User: The target is uncharacterized protein MJ0789 from Methanocaldococcus jannaschii.

Target sequence: MKVKIDYDYENDNLLVYKEGAKSKKTLDLDDILIDFDENGDVVGIEILNASKLFNVDKYDLLKNLIKFEAVGKITKDLITLNIKLYLLRRKKEIIKESVVKGLNTIGLKEGEVVIG

Starting antibody Fv: VH: EVQLVQSGAEVKKPGSSVKVSCKASGGTFRNYAYSWVRQAPGQGLEWMGGISPVFGSINYAQKFQGRVTITADESTSTAYMELSSLRSEDTAVYYCARSLLALMSDSKDDGSWGQGTLVTVSS VL: NFMLTQPHSVSESPGKTVTISCTRSSGSIGNYYVYWYQQRPGSAPTTVIYRNSNRQSGVPDRFSGSIDSSSNSASLTISGLKTEDEADYYCQSTKEGYTYWVFGGGTKLTVL

A model of the two together, with the target as the first chain:
């Protein structure tokens, strides 16, 4: 299965997902939704209000986004994600970052993870 | 196809050091954590330490703290383990193994092992 | 800081089912992933089960992994035993993510 990046311009939602995978459970971290399959593996991440979260133009997310990466640390109680958007604008690479924190309410496995 | 290819067998004298390499192919190097595991003749698997290159996290088993150094070179997709002050009890097969850190991945496989490197410590 | 305890050996006849246990001494087993490795004599280990219950590519579906939170244990179950399944089996779990590993002592499976 391939990892895809899809931006919904009208709703300002950035979706990164495994094509063809089925979501069984969703963790809601306010502006971030994380989807899991039946085995507990991450199959999708939705970033709501993405242009505002990263302070970028919606047009950049629509046309110029070339790479998504989220790296995270998961403890029993806390999830911390460092999310990087790689934009190619006029042949120059620009990196936009945001750190998102939330509660580990659904018992995600503790550890260090990469999403994207 | 995912492979971990290790450097060849070595014969070492007590008190010397050995550095074993583990070259990864397949998958993106930074999406994995790399562990070093040894197995003495007739014995079980003994974890020595591991590295997560993305996070810069390194952990060593207490038994080897101070004698083992684990590193990674993303540019060559190679992990390394160096064991110093070798003793005859360090005679073992040394394995590298990797765990997928990426929760979303194109690969369905996880937990590849290298072929092993025999290190013999004798006088 | 924690141990994984496996039986030293198990045996069973061809065609039967065997279960190999792996009990974690501290910390909830459900907070960490469990891996199962097979090792035949003279060979490197190979992954059979990753992340609790996922079969590695090429592993027959007669191999399965499970977690029991009430006993704080993991299990590898092999149904329809074949003589080729005779090997050592190791469980492995973690602390501090993927960079601190603990192995079980290993279980020698004999197929009689």
């Amino acid at each position: 299965m391939k990892v895809k990046i899809d931006y919904d311009y009208e709703n300002d939602n950035l979706l990164v997902y495994k094509e063809g995978a089925k979501s069984k459970k969703t963790l809601d971290l306010d502006d971030i939704l994380i989807d899991f399959d039946e085995n507990g593996d991450v199959v999708g991440i939705e970033i709501l209000n993405a242009s505002k979260l990263f302070n970028v133009d919606k047009y950049d997310l629509l046309k110029n986004l070339i790479k998504f990466e989220a790296v995270g640390k998961i403890t029993k109680d806390l999830i911390t994600l460092n999310i990087k958007l790689y934009l190619l604008r006029r042949k120059k690479e620009i990196i936009k970052e945001s750190v998102v924190k939330g509660l580990n309410t659904i018992g995600l496995k503790e550890g260090e993870v990469v999403i994207g | 196809e995912v492979q971990l290819v290790q450097s060849g067998a070595e014969v070492k004298k007590p008190g010397s050091s050995v550095k074993v390499s583990c070259k990864a192919s397949g998958g993106t190097f930074r999406n994995y954590a790399y562990s070093w595991v040894r197995q003495a003749p007739g014995q079980g698997l003994e974890w020595m330490g591991g590295i997560s290159p993305v996070f810069g996290s390194i952990n060593y088993a207490q038994k080897f703290q101070g004698r083992v150094t684990i590193t990674a070179d993303e540019s060559t997709s190679t992990a390394y383990m160096e064991l110093s002050s070798l003793r005859s009890e360090d005679t073992a097969v040394y394995y590298c193994a990797r765990s997928l850190l990426a929760l979303m991945s194109d690969s369905k496989d996880d937990g590849s092992w290298g072929q092993g490197t025999l290190v013999t410590v004798s006088s | 800081n924690f141990m994984l305890t496996q039986p030293h050996s198990v045996s069973e006849s061809p065609g039967k089912t065997v279960t190999i246990s792996c009990t974690r001494s501290s910390g909830s087993i459900g907070n960490y992933y469990v891996y199962w490795y097979q090792q035949r004599p003279g060979s490197a280990p190979t992954t059979v089960i990753y992340r609790n219950s996922n079969r590695q590519s090429g592993v027959p579906d007669r191999f399965s992994g499970s977690i029991d939170s009430s006993s704080n244990s993991a299990s590898l179950t092999i149904s329809g035993l074949k003589t080729e399944d005779e090997a050592d089996y190791y469980c492995q779990s973690t602390k501090e993510g993927y960079t601190y590993w603990v192995f079980g002592g290993g279980t020698k499976l004999t197929v009689l």

Reply: All structures and outcomes here come from computational prediction, not from an assay.

User: Numbering each chain sequentially, what happens with VL Y32S plus E96G?

Reply: VL Tyr32 in CDR-L1 rests against target Glu110 and hydrogen-bonds to it, while VL Glu96 in CDR-L3 has no steady partner. This mutant is expected to be a weaker binder. It has no reliable modelled pose, and neither substitution can be blamed alone.

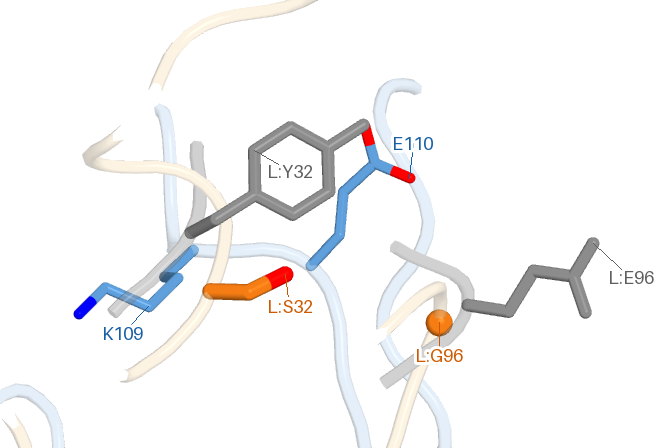
VL Y32S and E96G with target Lys109 and Glu110, showing old side chains in gray, new ones in orange and target residues in blue. Each close-up shows one of several predicted models, with close polar atoms joined by dashes; the text follows the consensus of the predictions, so the two can differ.

User: What about VL N52D with E96G?

Reply: VL Asn52 in CDR-L2 only grazes target Lys109, and VL Glu96 makes no lasting contact. Predicted affinity increases greatly, and this becomes the parent sequence. VL Asp52 forms a salt bridge with Lys109, while VL Gly96 brushes target Gly111. The new charge pair plausibly outweighs a lost bridge from VH Arg30 to target Glu69, though this mutant does not separate the substitutions.

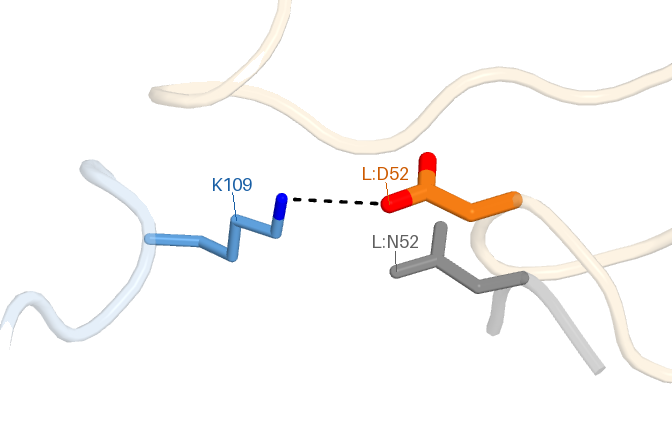
VL N52D with target Lys109.

User: And VH S57T?

Reply: VH Ser57 in CDR-H2 hydrogen-bonds to target Glu112. Predicted affinity is essentially unchanged, so serine stays. Threonine makes the same bond, suggesting that either hydroxyl serves.

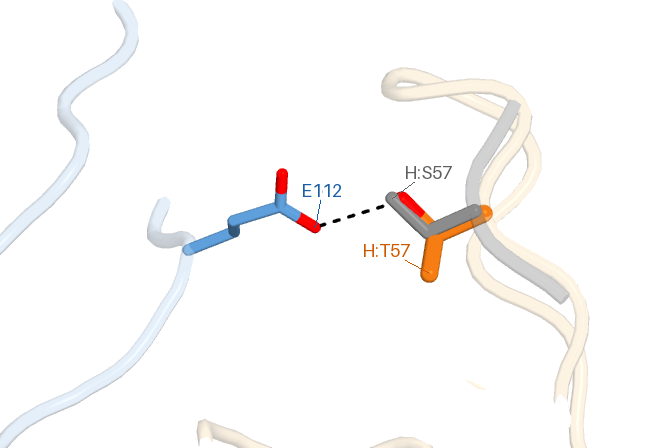
VH S57T with target Glu112.

User: How does VL N31F with G96E fare?

Reply: VL Asn31 in CDR-L1 shares a backbone hydrogen bond with target Glu110, and VL Gly96 lightly touches target Gly111. Predicted binding stays about level, and the parent sequence is kept. VL Phe31 retains the bond and lies against target Lys76 and Glu110, while VL Tyr32 loses its hydrogen bond. The changes may offset each other.

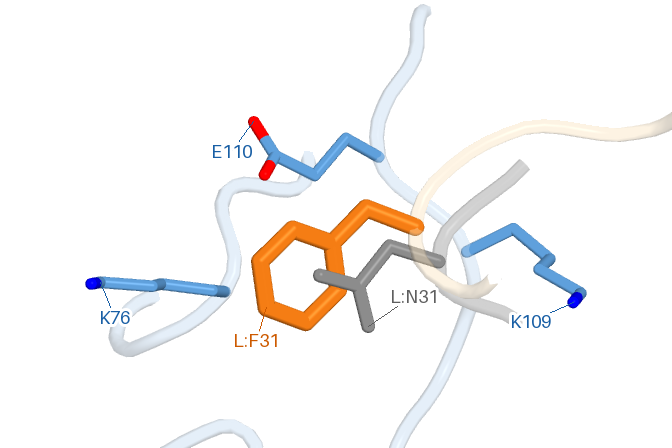
VL N31F with target Lys76, Lys109 and Glu110.

User: What does VL Y32G do?

Reply: It removes the ring and hydroxyl that meet target Glu110. This is predicted to weaken binding severely, and no dependable pose emerges. Besides giving up those contacts, glycine may make CDR-L1 too flexible.

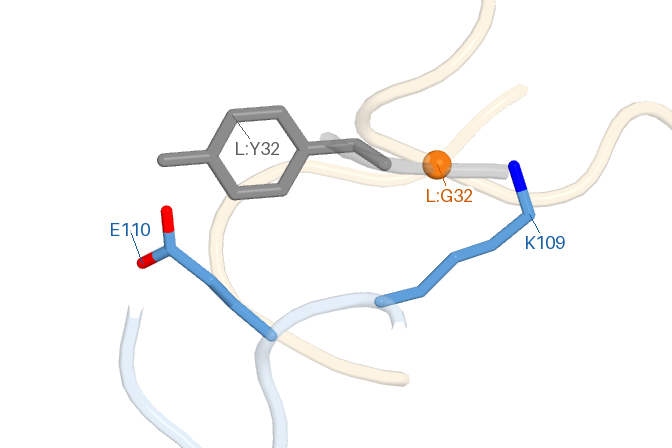
VL Y32G with target Lys109 and Glu110.

User: What about VH L101F?

Reply: VH Leu101 in CDR-H3 pairs its backbone with that of target Val114, in a strand. Predicted affinity decreases. Phenylalanine contacts target Val113 and Val114 but lacks the hydrogen bond, and VH Leu103 loses its backbone bond to target Val42. The bulkier ring probably nudges the loop out of alignment.

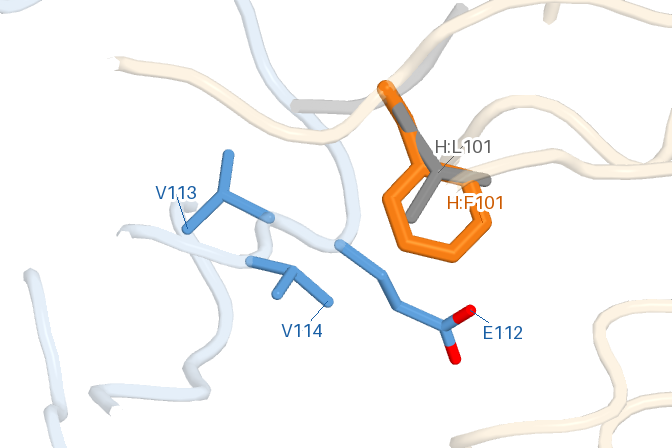
VH L101F with target Glu112, Val113 and Val114.

User: And VH A102Y together with M104F?

Reply: VH Ala102 sits against target Val114, while VH Met104 nestles among target Val3, Val16, Lys18, Val42, Val43 and Gly44. The mutant is expected to be a much weaker binder. It cannot be placed with confidence. Two rigid rings may overcrowd a site that fits alanine and flexible methionine, but either could be responsible.

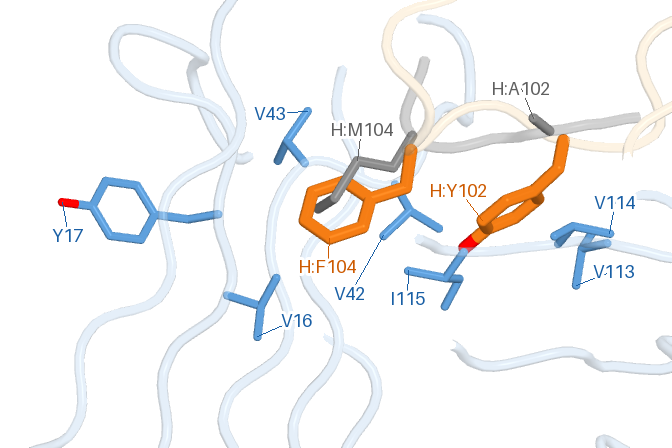
VH A102Y and M104F with target residues including Val16, Val42, Val43 and Val114.

User: How about VL Y32K?

Reply: This again replaces the tyrosine that leans on and bonds to target Glu110. The substitution is predicted to weaken binding. Lysine hydrogen-bonds to the Glu110 backbone without forming a salt bridge, and VL Arg51 loses its bridge to target Asp41. The added charge apparently offers little in return.

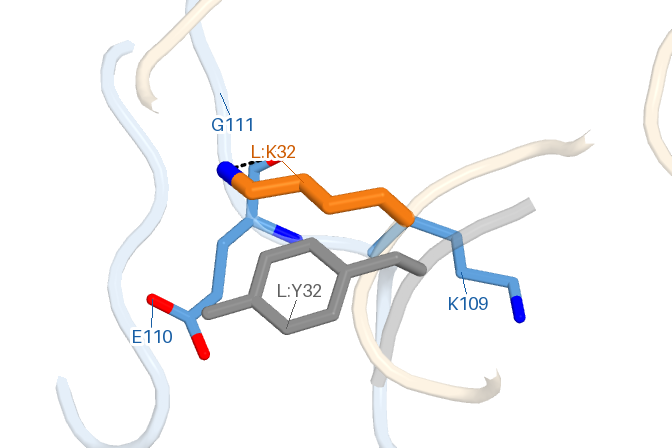
VL Y32K with target Lys109, Glu110 and Gly111.

User: And VL Y32S by itself?

Reply: The same tyrosine contacts with target Glu110 are at stake. Predicted affinity increases, and serine joins the parent sequence. VL Ser32 only skims target Lys109 and Glu110, but VH Phe55, VH Met104 and VL Tyr98 gain packing with target Gly72, Ile115 and Gly111, respectively, while some hydrogen bonds disappear. Serine may let the interface resettle without glycine's looseness. The first mutant differs only in lacking VL Asp52, so that aspartate appears important here.

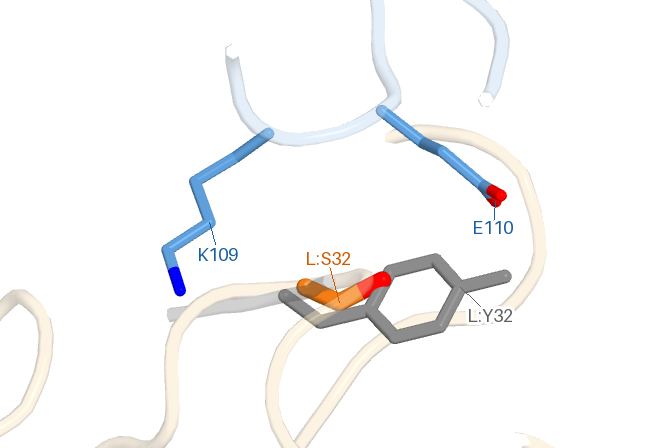
VL Y32S with target Lys109 and Glu110.

User: What happens with VH A102R plus L103R?

Reply: VH Ala102 now just reaches target Val114. VH Leu103 rests on target Val42 and Val113 and makes backbone bonds to Val42 and Val114. Predicted affinity decreases sharply, with no trustworthy pose. Two long, charged side chains probably suit this valine-rich surface poorly, though their separate effects are unknown.

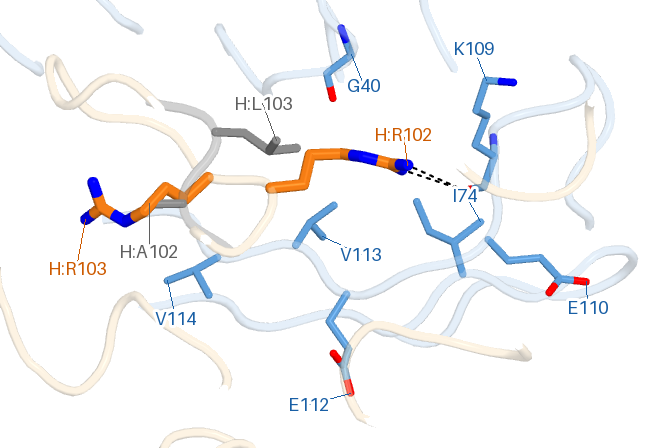
VH A102R and L103R, with the old binder laid onto the new pose, near target residues including Glu112, Val113 and Val114.

User: What does VL N31F with G96E do in this parent sequence?

Reply: VL Asn31 still bonds to the target Glu110 backbone, and VL Gly96 grazes target Lys73, Ile74, Glu110 and Gly111. Here the pair is predicted to weaken binding. VL Phe31 again meets target Lys76 and Glu110, and VL Glu96 finds no steady partner. Packing with target Gly111, Val114 and Ile115 is lost, which may explain the cost.

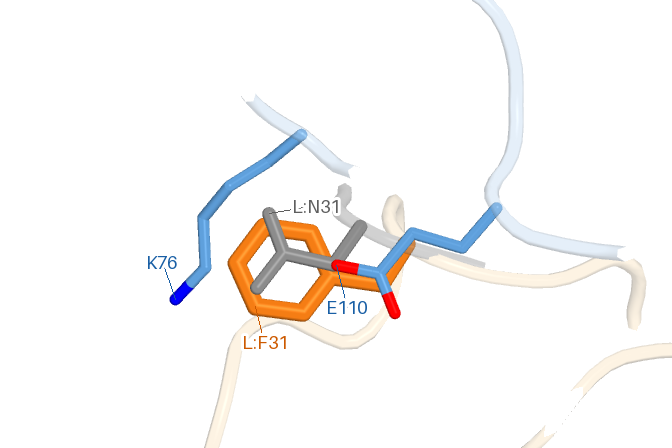
VL N31F with target Lys76 and Glu110.

User: And VL N31F alone?

Reply: VL Asn31, the backbone partner of target Glu110, is replaced while VL Gly96 stays. This mutant is expected to be a far weaker binder. Phenylalanine keeps that bond and touches target Lys76, but VH Leu101 loses its backbone bond to target Val114. The ring may shift the docking in this background, an effect that VL Glu96 seems to soften.

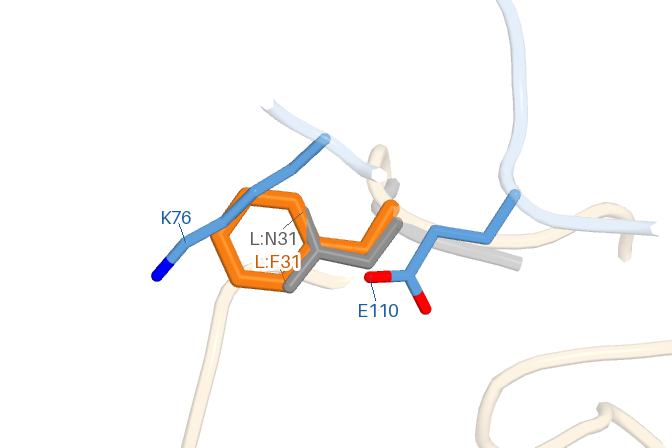
VL N31F beside target Lys76 and Glu110.

User: What about VL N31K?

Reply: The asparagine's contact is again its backbone bond to target Glu110. Predicted affinity decreases, so asparagine stays. Lysine preserves the bond and lies along Glu110 without a salt bridge, while VL Tyr98 loses its packing with target Gly111. The contacts give no clear explanation.

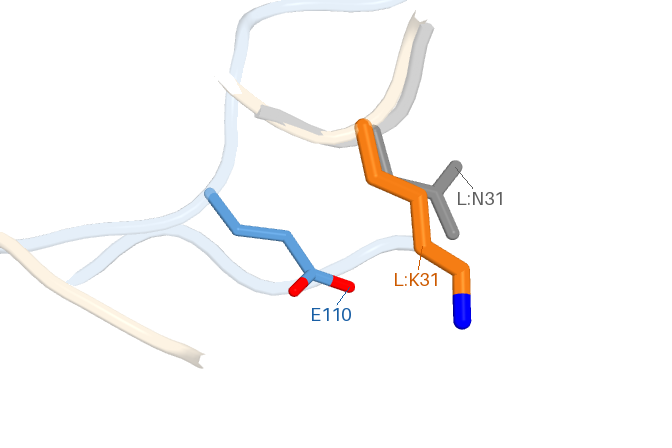
VL N31K with target Glu110.

User: How does VH D110Y fare?

Reply: VH Asp110 in CDR-H3 has no consistent target contact. The substitution is predicted to strengthen binding and is carried forward. Tyrosine packs against target Asp41 and hydrogen-bonds to it, and VL Arg51 gains a bond to the target Asn39 backbone, although some packing elsewhere is lost. Replacing a negative charge with a longer, neutral hydrogen-bond donor probably suits this acidic spot.

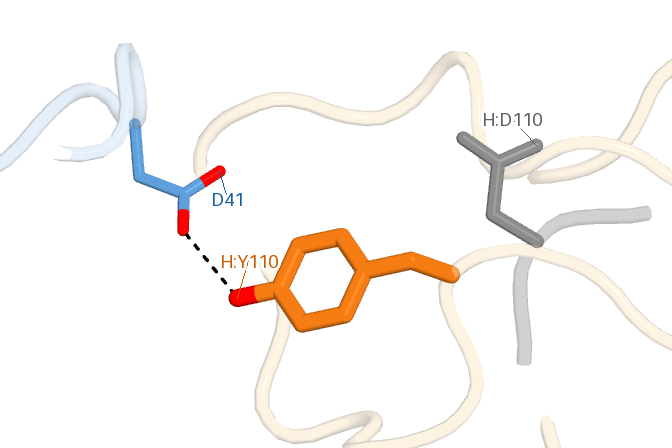
VH D110Y with target Asp41.

User: Which sequence ranks highest, and what does this target want from a binder?

Reply: The best carries VL Y32S, N52D and E96G with VH D110Y, and is expected to be a much stronger binder than the start.

Its sequence is: VH: EVQLVQSGAEVKKPGSSVKVSCKASGGTFRNYAYSWVRQAPGQGLEWMGGISPVFGSINYAQKFQGRVTITADESTSTAYMELSSLRSEDTAVYYCARSLLALMSDSKDYGSWGQGTLVTVSS VL: NFMLTQPHSVSESPGKTVTISCTRSSGSIGNSYVYWYQQRPGSAPTTVIYRDSNRQSGVPDRFSGSIDSSSNSASLTISGLKTEDEADYYCQSTKGGYTYWVFGGGTKLTVL

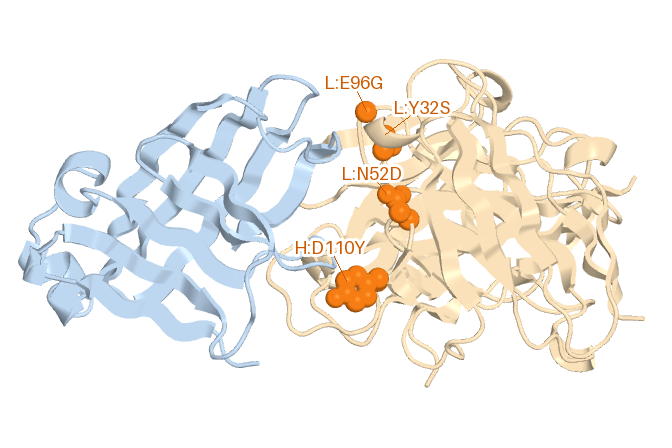
The final complex, with the target pale blue, the binder pale orange and side chains that differ from the start as orange spheres.

The predictions favor a hydrophobic core held in place by backbone hydrogen bonds. VH Leu101, Ala102, Leu103 and Met104, supported by VH Phe55, cover the target's valine-rich surface, with the two leucines supplying backbone bonds to target Val114 and Leu103 another to Val42.

Around that core, they favor complementary polar groups: VL Asp52 for target Lys109, VL Arg51 and VH Tyr110 for target Asp41, and a hydroxyl at VH 57 for target Glu112. Near target Glu110, they prefer VL Asn31 and, with VL Asp52 present, VL Ser32. VL Gly96 has no isolated benefit.

They disfavor phenylalanine at VH 101, paired aromatics or arginines within VH 102 to 104, glycine or lysine at VL 32, and phenylalanine or lysine at VL 31 once VL Ser32 is in place.